The starting design is an 88-residue minibinder that lays its second and third helices against a DUF2383 domain-containing protein from Flavobacteriaceae.

Target sequence: MKNTKLIISQLNELLALNYYAEKIYLDALNEVENEDLKHFCRAMAFERIEFCRFLGAEILQLKGNPKYPDHMRHESNMLQSNFRYTICVNDNKAIIDELIRIKTWSIEKYEESFKKVGFPEHIFTLLKNQKSILEQSLASVRSSSGTFNQFLRTAN

Starting design: MLKEKFKRLIKIFKELIEILSKRSDSAEDYYVDSLQKALREFDVFPSSGDDNEDILEWEIPQLEDRIDFIMFFFDDDDDADLIRRLRR

Folding the sequences together gives this model.
Amino acid sequence: MKNTKLIISQLNELLALNYYAEKIYLDALNEVENEDLKHFCRAMAFERIEFCRFLGAEILQLKGNPKYPDHMRHESNMLQSNFRYTICVNDNKAIIDELIRIKTWSIEKYEESFKKVGFPEHIFTLLKNQKSILEQSLASVRSSSGTFNQFLRTAN
Amino acid sequence: MLKEKFKRLIKIFKELIEILSKRSDSAEDYYVDSLQKALREFDVFPSSGDDNEDILEWEIPQLEDRIDFIMFFFDDDDDADLIRRLRR
Repeated sequence: MKNTKLIISQLNELLALNYYAEKIYLDALNEVENEDLKHFCRAMAFERIEFCRFLGAEILQLKGNPKYPDHMRHESNMLQSNFRYTICVNDNKAIIDELIRIKTWSIEKYEESFKKVGFPEHIFTLLKNQKSILEQSLASVRSSSGTFNQFLRTAN
Repeated sequence: MLKEKFKRLIKIFKELIEILSKRSDSAEDYYVDSLQKALREFDVFPSSGDDNEDILEWEIPQLEDRIDFIMFFFDDDDDADLIRRLRR
């Protein structure tokens, strides 16, 4: 009982993390002009939408209550503000850097959650798989950053 | 009422998936396949008892997020009548 409440609390923290990241990527789709960046934002938004679905399902199975927390109460507000600024200046390199920061931040939060609570094996497997997907998608963003920088050099 | 809102959103989601599946190129097929799987999960969701409202408070935002996501494939100019009808 005590451990289950802590597990639900940590799952809801990861749910909130992914929900805010989802909204950041969806907001970016309205503003980003570069088609390669749109492709990444679309894929990253969908990734987080799916993560939220699986996290919510595990919380419900534990008889917890999945929650979409108020933006004003969540720790991610600073990341949202930085990303909106980057979009406003329409700097493709800065936008890519923020995409990297959001994924790095997300991976760190998953690692922190593993230290706070011992998850049941099937939940731990789910979370490790989600972290692995974030790591793979981070590598894709970094690879595109290198290609994008090369393109800018040749265009000058 | 949450049940009525959920049923309306399911109808919208089904319509959008159908339209997108008829348009999609190979790059979009992955999203269509995944959204169709999600639709089956939403469509078989039964409603009964006291905990239905809590579950609907979770399911409705998930469904709204998927509708928001799929709407990025539609164009304000080419799909204006559809968008206007859905936003009424």

Binder residues Y30, Y31, S34, L35 and F69 gather around target F46, and F72 and F73 extend the interface to target L26, L29, N30 and R42. Binder W58 lies toward the other end, by target G56, P66 and Y68. Salt bridges join binder E41, D65 and R66 to target R53, K23 and E50, respectively. All structures and effects on binding described here are computed, not measured. Each trial alters the reference, the best design so far.

The first trial, D65H/F69L/F72Y, is predicted to bind worse than the start. It gives up a salt bridge to target K23 and alters the rings lying against target F46 and L26. The variant has no reliable modelled placement, so its new contacts are unknown and no single change can be blamed.

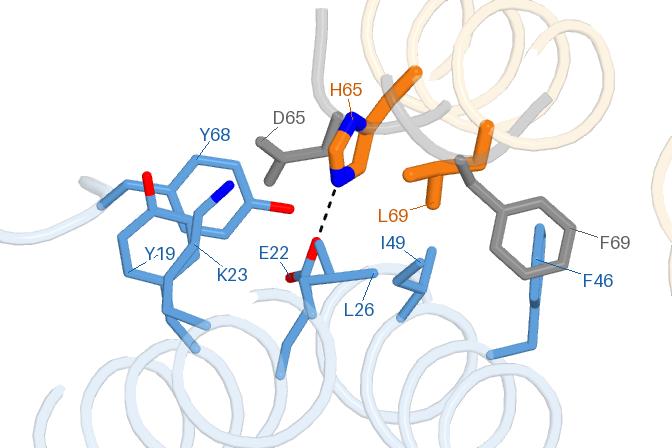
Binder changes F69L and D65H near target E22, K23, F46 and I49, with old side chains gray, new ones orange and target residues blue. Throughout, dashed lines are the polar contacts of just the one model drawn; the description keeps to bonds found in a majority of the models.

With K37E, computed binding stays about level. Neither side chain keeps a steady contact with the target, which probably explains why reversing this charge on the second helix matters so little.

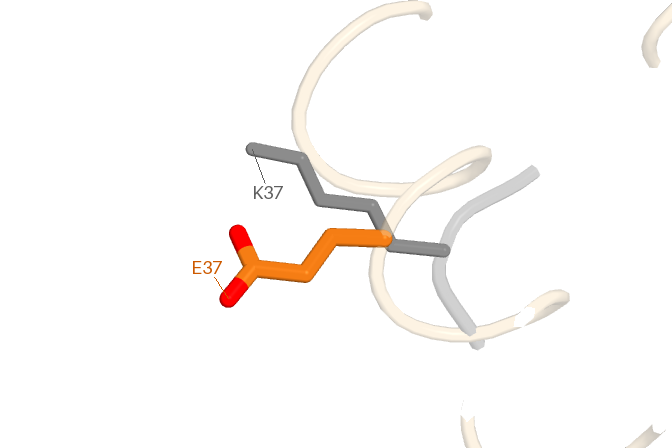
Binder change K37E, with no target residue close enough to draw.

For F69Y/F72Y/F73R, the predicted effect is negative. Again the binder cannot be placed with confidence. The original phenylalanines cover a stretch from target L26 to I49, and more polar replacements may suit it poorly, especially an arginine where F73 rested on target R42.

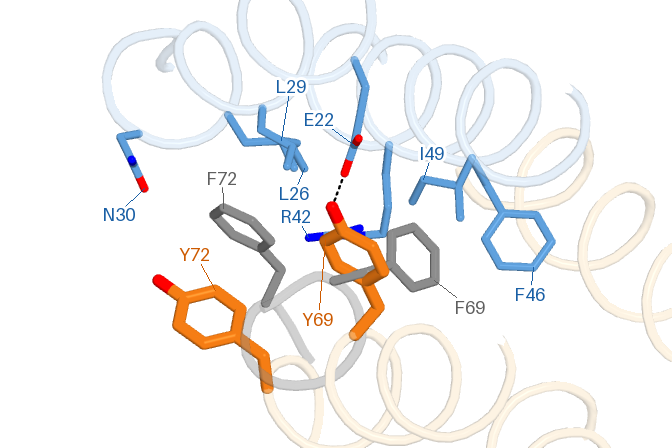
Binder changes F69Y and F72Y near target L26, L29, R42 and F46.

P61T is expected to be a stronger binder, and it becomes the reference. The proline only grazes target Y68, and the threonine has no steady contact. Elsewhere, binder F42, E59 and Q62 engage target R53, while D65 and F72 give up some packing. Proline disrupts helical hydrogen bonding, so removing it may let the third helix settle better.

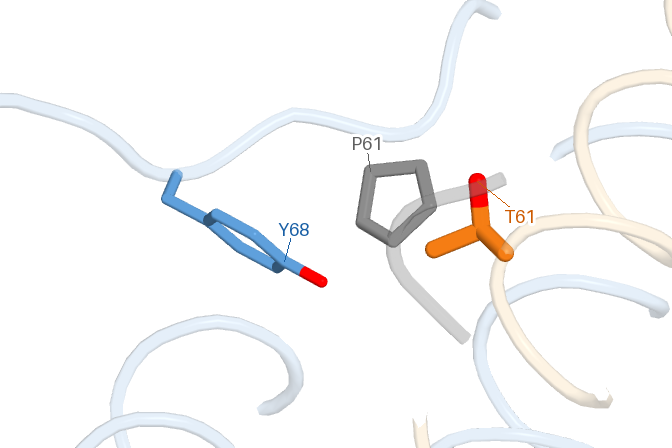
Binder change P61T beside target Y68.

Computed binding goes down sharply with Y31R/I55L/F73I. Binder Y31 rests on target R42, A43 and F46 and hydrogen-bonds to the A43 backbone, whereas the arginine touches only target H39. Binder residue 55 shifts from target L60 to A57, and I73 still meets target R42. Losing the tyrosine's contacts is a plausible cause, though it is not tested alone.

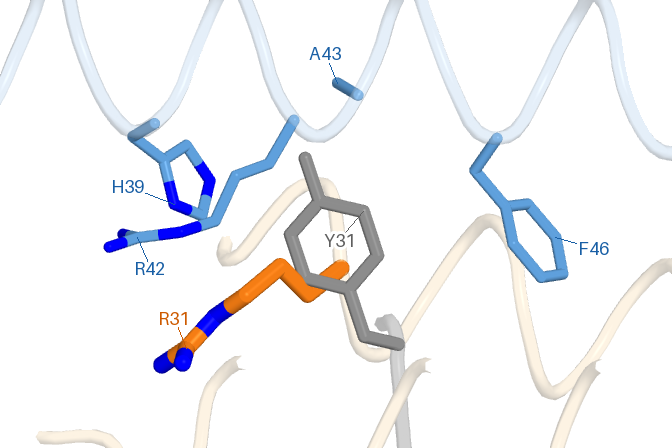
Binder change Y31R near target H39, R42, A43 and F46.

Q62L is predicted to bind worse. Leucine lies against target R53 as glutamine does, but binder F42 and E59 lose their contacts with that arginine. A polar side chain may be the better neighbour for this charged spot.

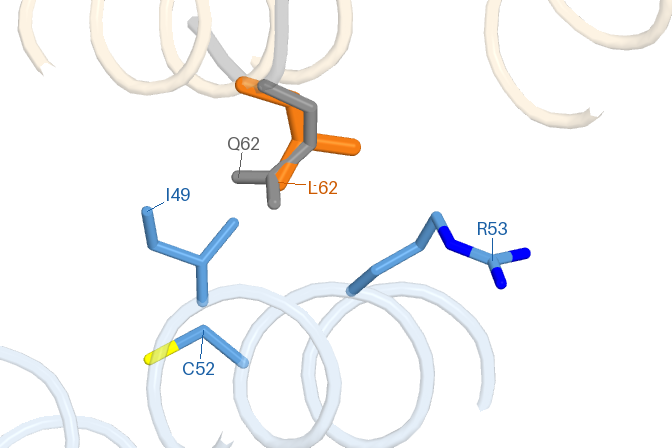
Binder change Q62L near target I49, C52 and R53.

L35F/E59N/F72L makes little predicted difference and is set aside. Binder F35 still covers target F46, N59 drops the salt bridge to target R53, and L72 keeps target L29 but not L26. Positions 35 and 72 appear to accept other sizeable hydrophobic residues, although the effects could offset one another.

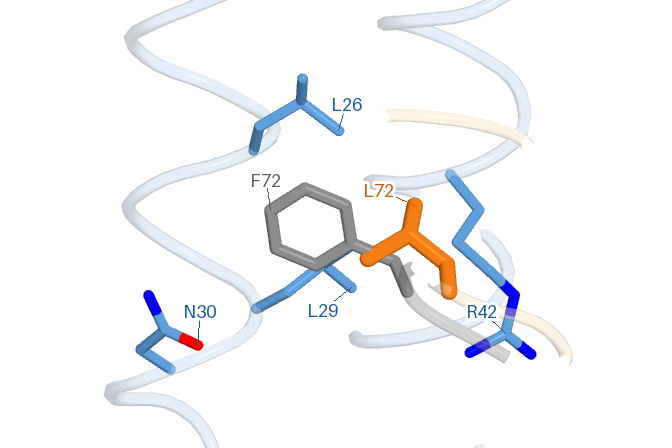
Binder change F72L near target L26, L29, N30 and R42.

With R66Y, computed binding goes up, and the reference now carries P61T/R66Y. The arginine pairs with target E50 but also sits near the positive R53. Tyrosine lies against target I49, E50 and R53 and hydrogen-bonds to both charged residues. Better packing and relief of repulsion plausibly outweigh the lost salt bridges, from this position and from binder E59.

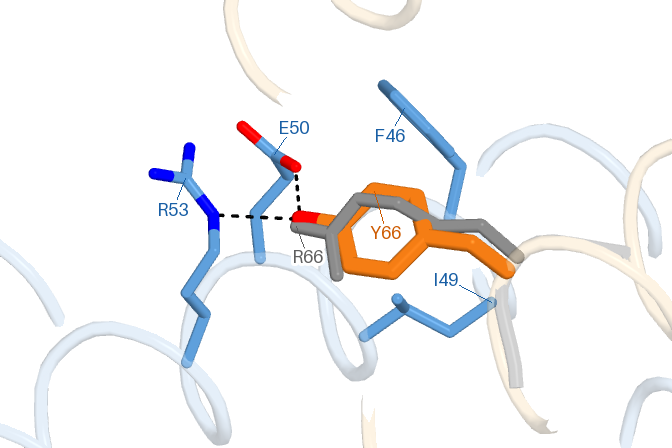
Binder change R66Y among target F46, I49, E50 and R53.

The predicted effect of L35V is negative. Both side chains touch target F46, so the contacts alone do not explain it. Valine is shorter and less favorable in a helix, and either property could matter.

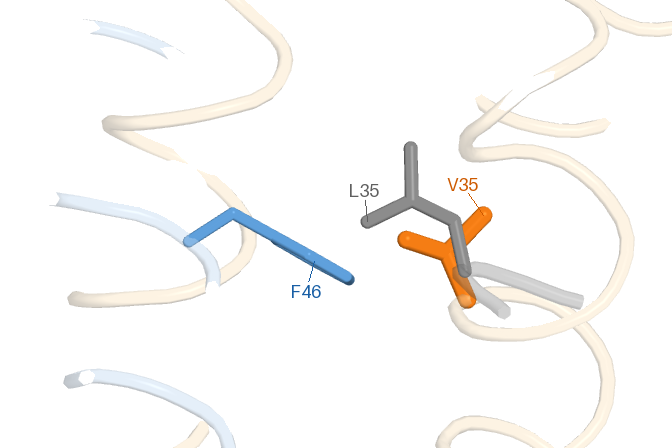
Binder change L35V beside target F46.

F73N is expected to be a weaker binder. Asparagine hydrogen-bonds to target R42 where phenylalanine lay against it, and binder Y31 loses its own packing on R42. An exposed hydrogen bond competes with water and may be poor payment for a ring covering the arginine.

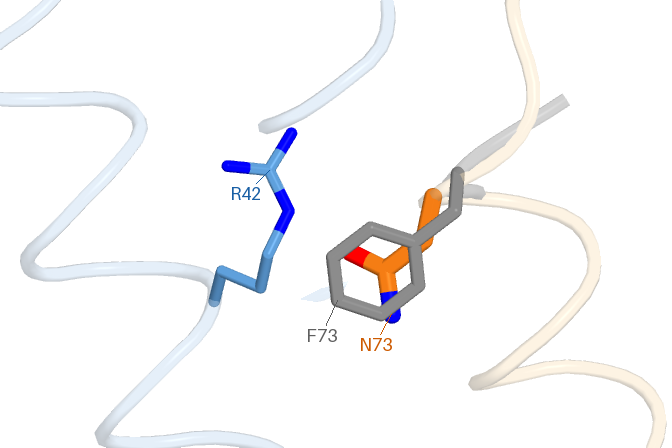
Binder change F73N beside target R42.

F72Y on its own leaves computed binding essentially unchanged and is not kept. The ring stays on target L26 and L29, leaves N30, and its backbone hydrogen-bonds to target R42. This suggests that the other changes were responsible in the earlier trials containing F72Y.

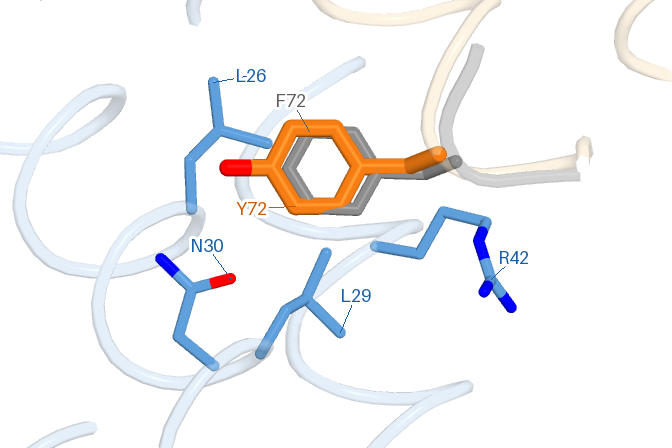
Binder change F72Y near target L26, L29, N30 and R42.

Y31R/D65E/Y66F is predicted to bind far worse. Binder R31 hydrogen-bonds to target H39 but abandons F46 and A43 and brings positive charge close to R42. Binder E65 keeps the bridge to target K23, while F66 cannot hydrogen-bond to target E50 and R53. Y31R has now appeared in both large losses, which makes it a suspect without isolating it.

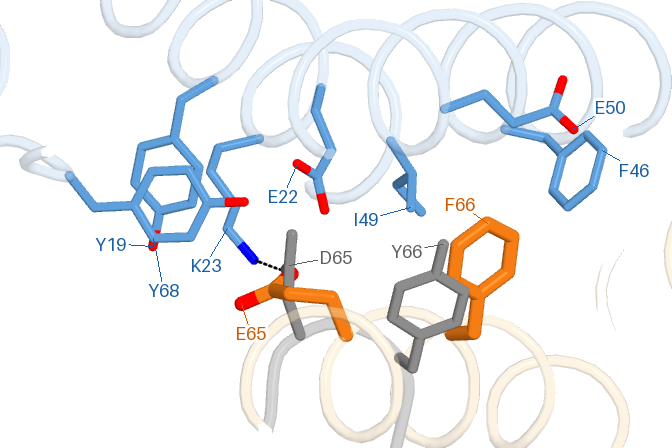
Binder changes Y66F and D65E near target E22, K23, F46, I49 and E50.

For W58M, the predicted effect is neutral, so tryptophan stays. Methionine retains target G56, L60 and P66 but loses L15 and Y68. Binder T61 and Q62 pick up contact with target Y68, perhaps compensating for the smaller side chain.

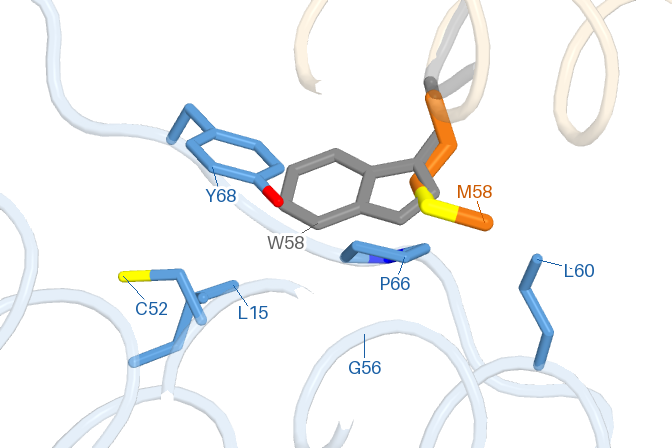
Binder change W58M near target L15, G56, L60, P66 and Y68.

S34G/D65S/Y66M is expected to bind about as well as the reference and is not adopted. Binder G34 only brushes target F46 and E50, and M66 keeps only target I49. Binder S65 hydrogen-bonds to target E22 and K23, without aspartate's repulsion from E22. Gains may balance losses, and the hydrogen bonds of binder Y66 seem dispensable in this combination.

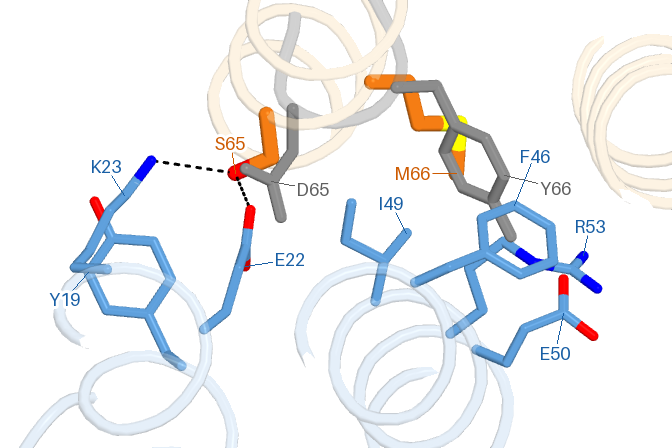
Binder changes Y66M and D65S near target E22, K23, I49, E50 and R53.

Computed binding goes down steeply with L35Q/F72Q/F73Y. The glutamines make only glancing contact where the old residues covered target F46, L26 and L29. Binder Y73 still rests on target R42, while Y66 loses its hydrogen bond to target R53. Stripping hydrophobic cover from both patches is a likely explanation.

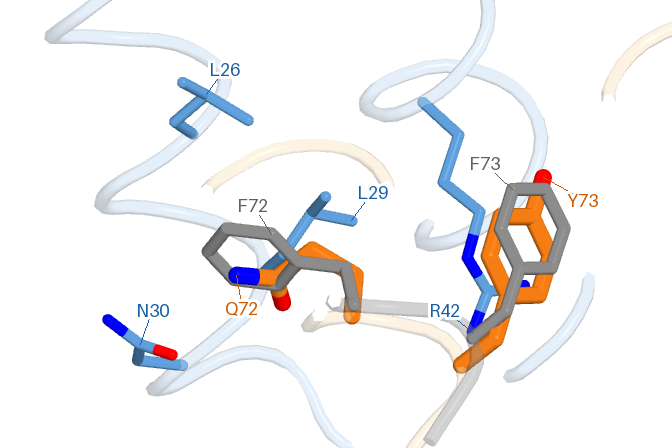
Binder changes F72Q and F73Y near target L26, L29, N30 and R42.

Y31H has no clear predicted effect, and tyrosine is retained. Histidine stays against target A43 and F46, although the backbone hydrogen bond and R42 contact disappear. Set beside the arginine variants, this suggests that a ring on target F46 matters more than the hydrogen bond.

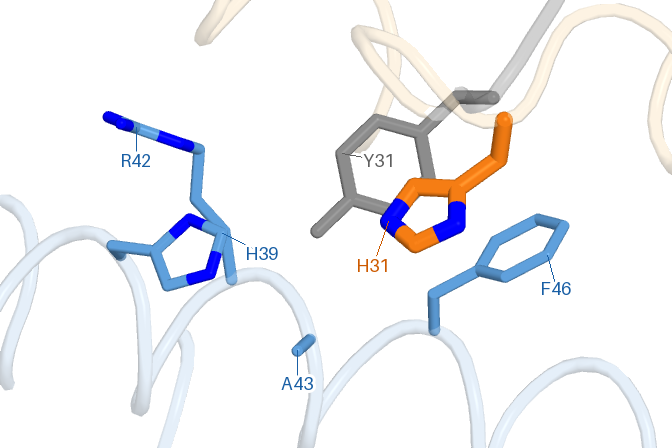
Binder change Y31H near target H39, R42, A43 and F46.

W58Y/E59F/D68E is predicted to bind better and becomes the reference. Binder Y58 keeps target G56, P66 and Y68, while F59 covers target L60 from a position that had no steady contact. Binder D68 only grazed target K23, but the longer E68 forms a salt bridge with it and touches L26, despite the nearby negative E22. Binder T61 and Q62 also meet target Y68. The added packing and charge pairing could both help, but the credit cannot be divided.

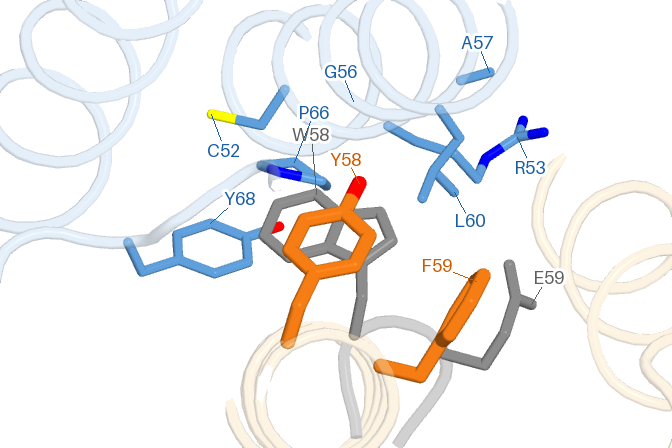
Binder changes W58Y and E59F near target G56, L60, P66 and Y68.

This last reference, W58Y/E59F/P61T/R66Y/D68E, is the best overall. It has a confidently modelled interface and is predicted to bind far better than the start.

Final design: MLKEKFKRLIKIFKELIEILSKRSDSAEDYYVDSLQKALREFDVFPSSGDDNEDILEYFITQLEDYIEFIMFFFDDDDDADLIRRLRR

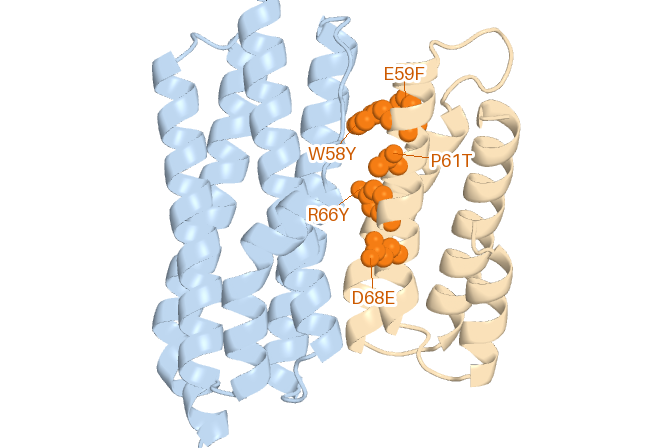
The final complex, with the target pale blue, the binder pale orange and side chains that differ from the start as orange spheres.

Against this target, the predictions favor broad hydrophobic cover of its F46, I49, L26 and L29 and of the side of R42. On the binder, that means a ring at 31, leucine or perhaps phenylalanine at 35, a sizeable hydrophobic or aromatic residue at 72, and phenylalanine at 73. F69 is also worth keeping, though it was only ever changed alongside other residues.

Around target E50 and R53, they favor tyrosine over arginine at binder 66, and glutamine over leucine at 62. Threonine is preferred to proline at binder 61, while 58 tolerates side chains smaller than tryptophan. Binder F59 against target L60 and E68 against target K23 are supported only as part of a group. The changes to avoid on the binder are valine at 35 and asparagine at 73 and, on the evidence of combined changes, arginine at 31 and glutamines at 35 and 72.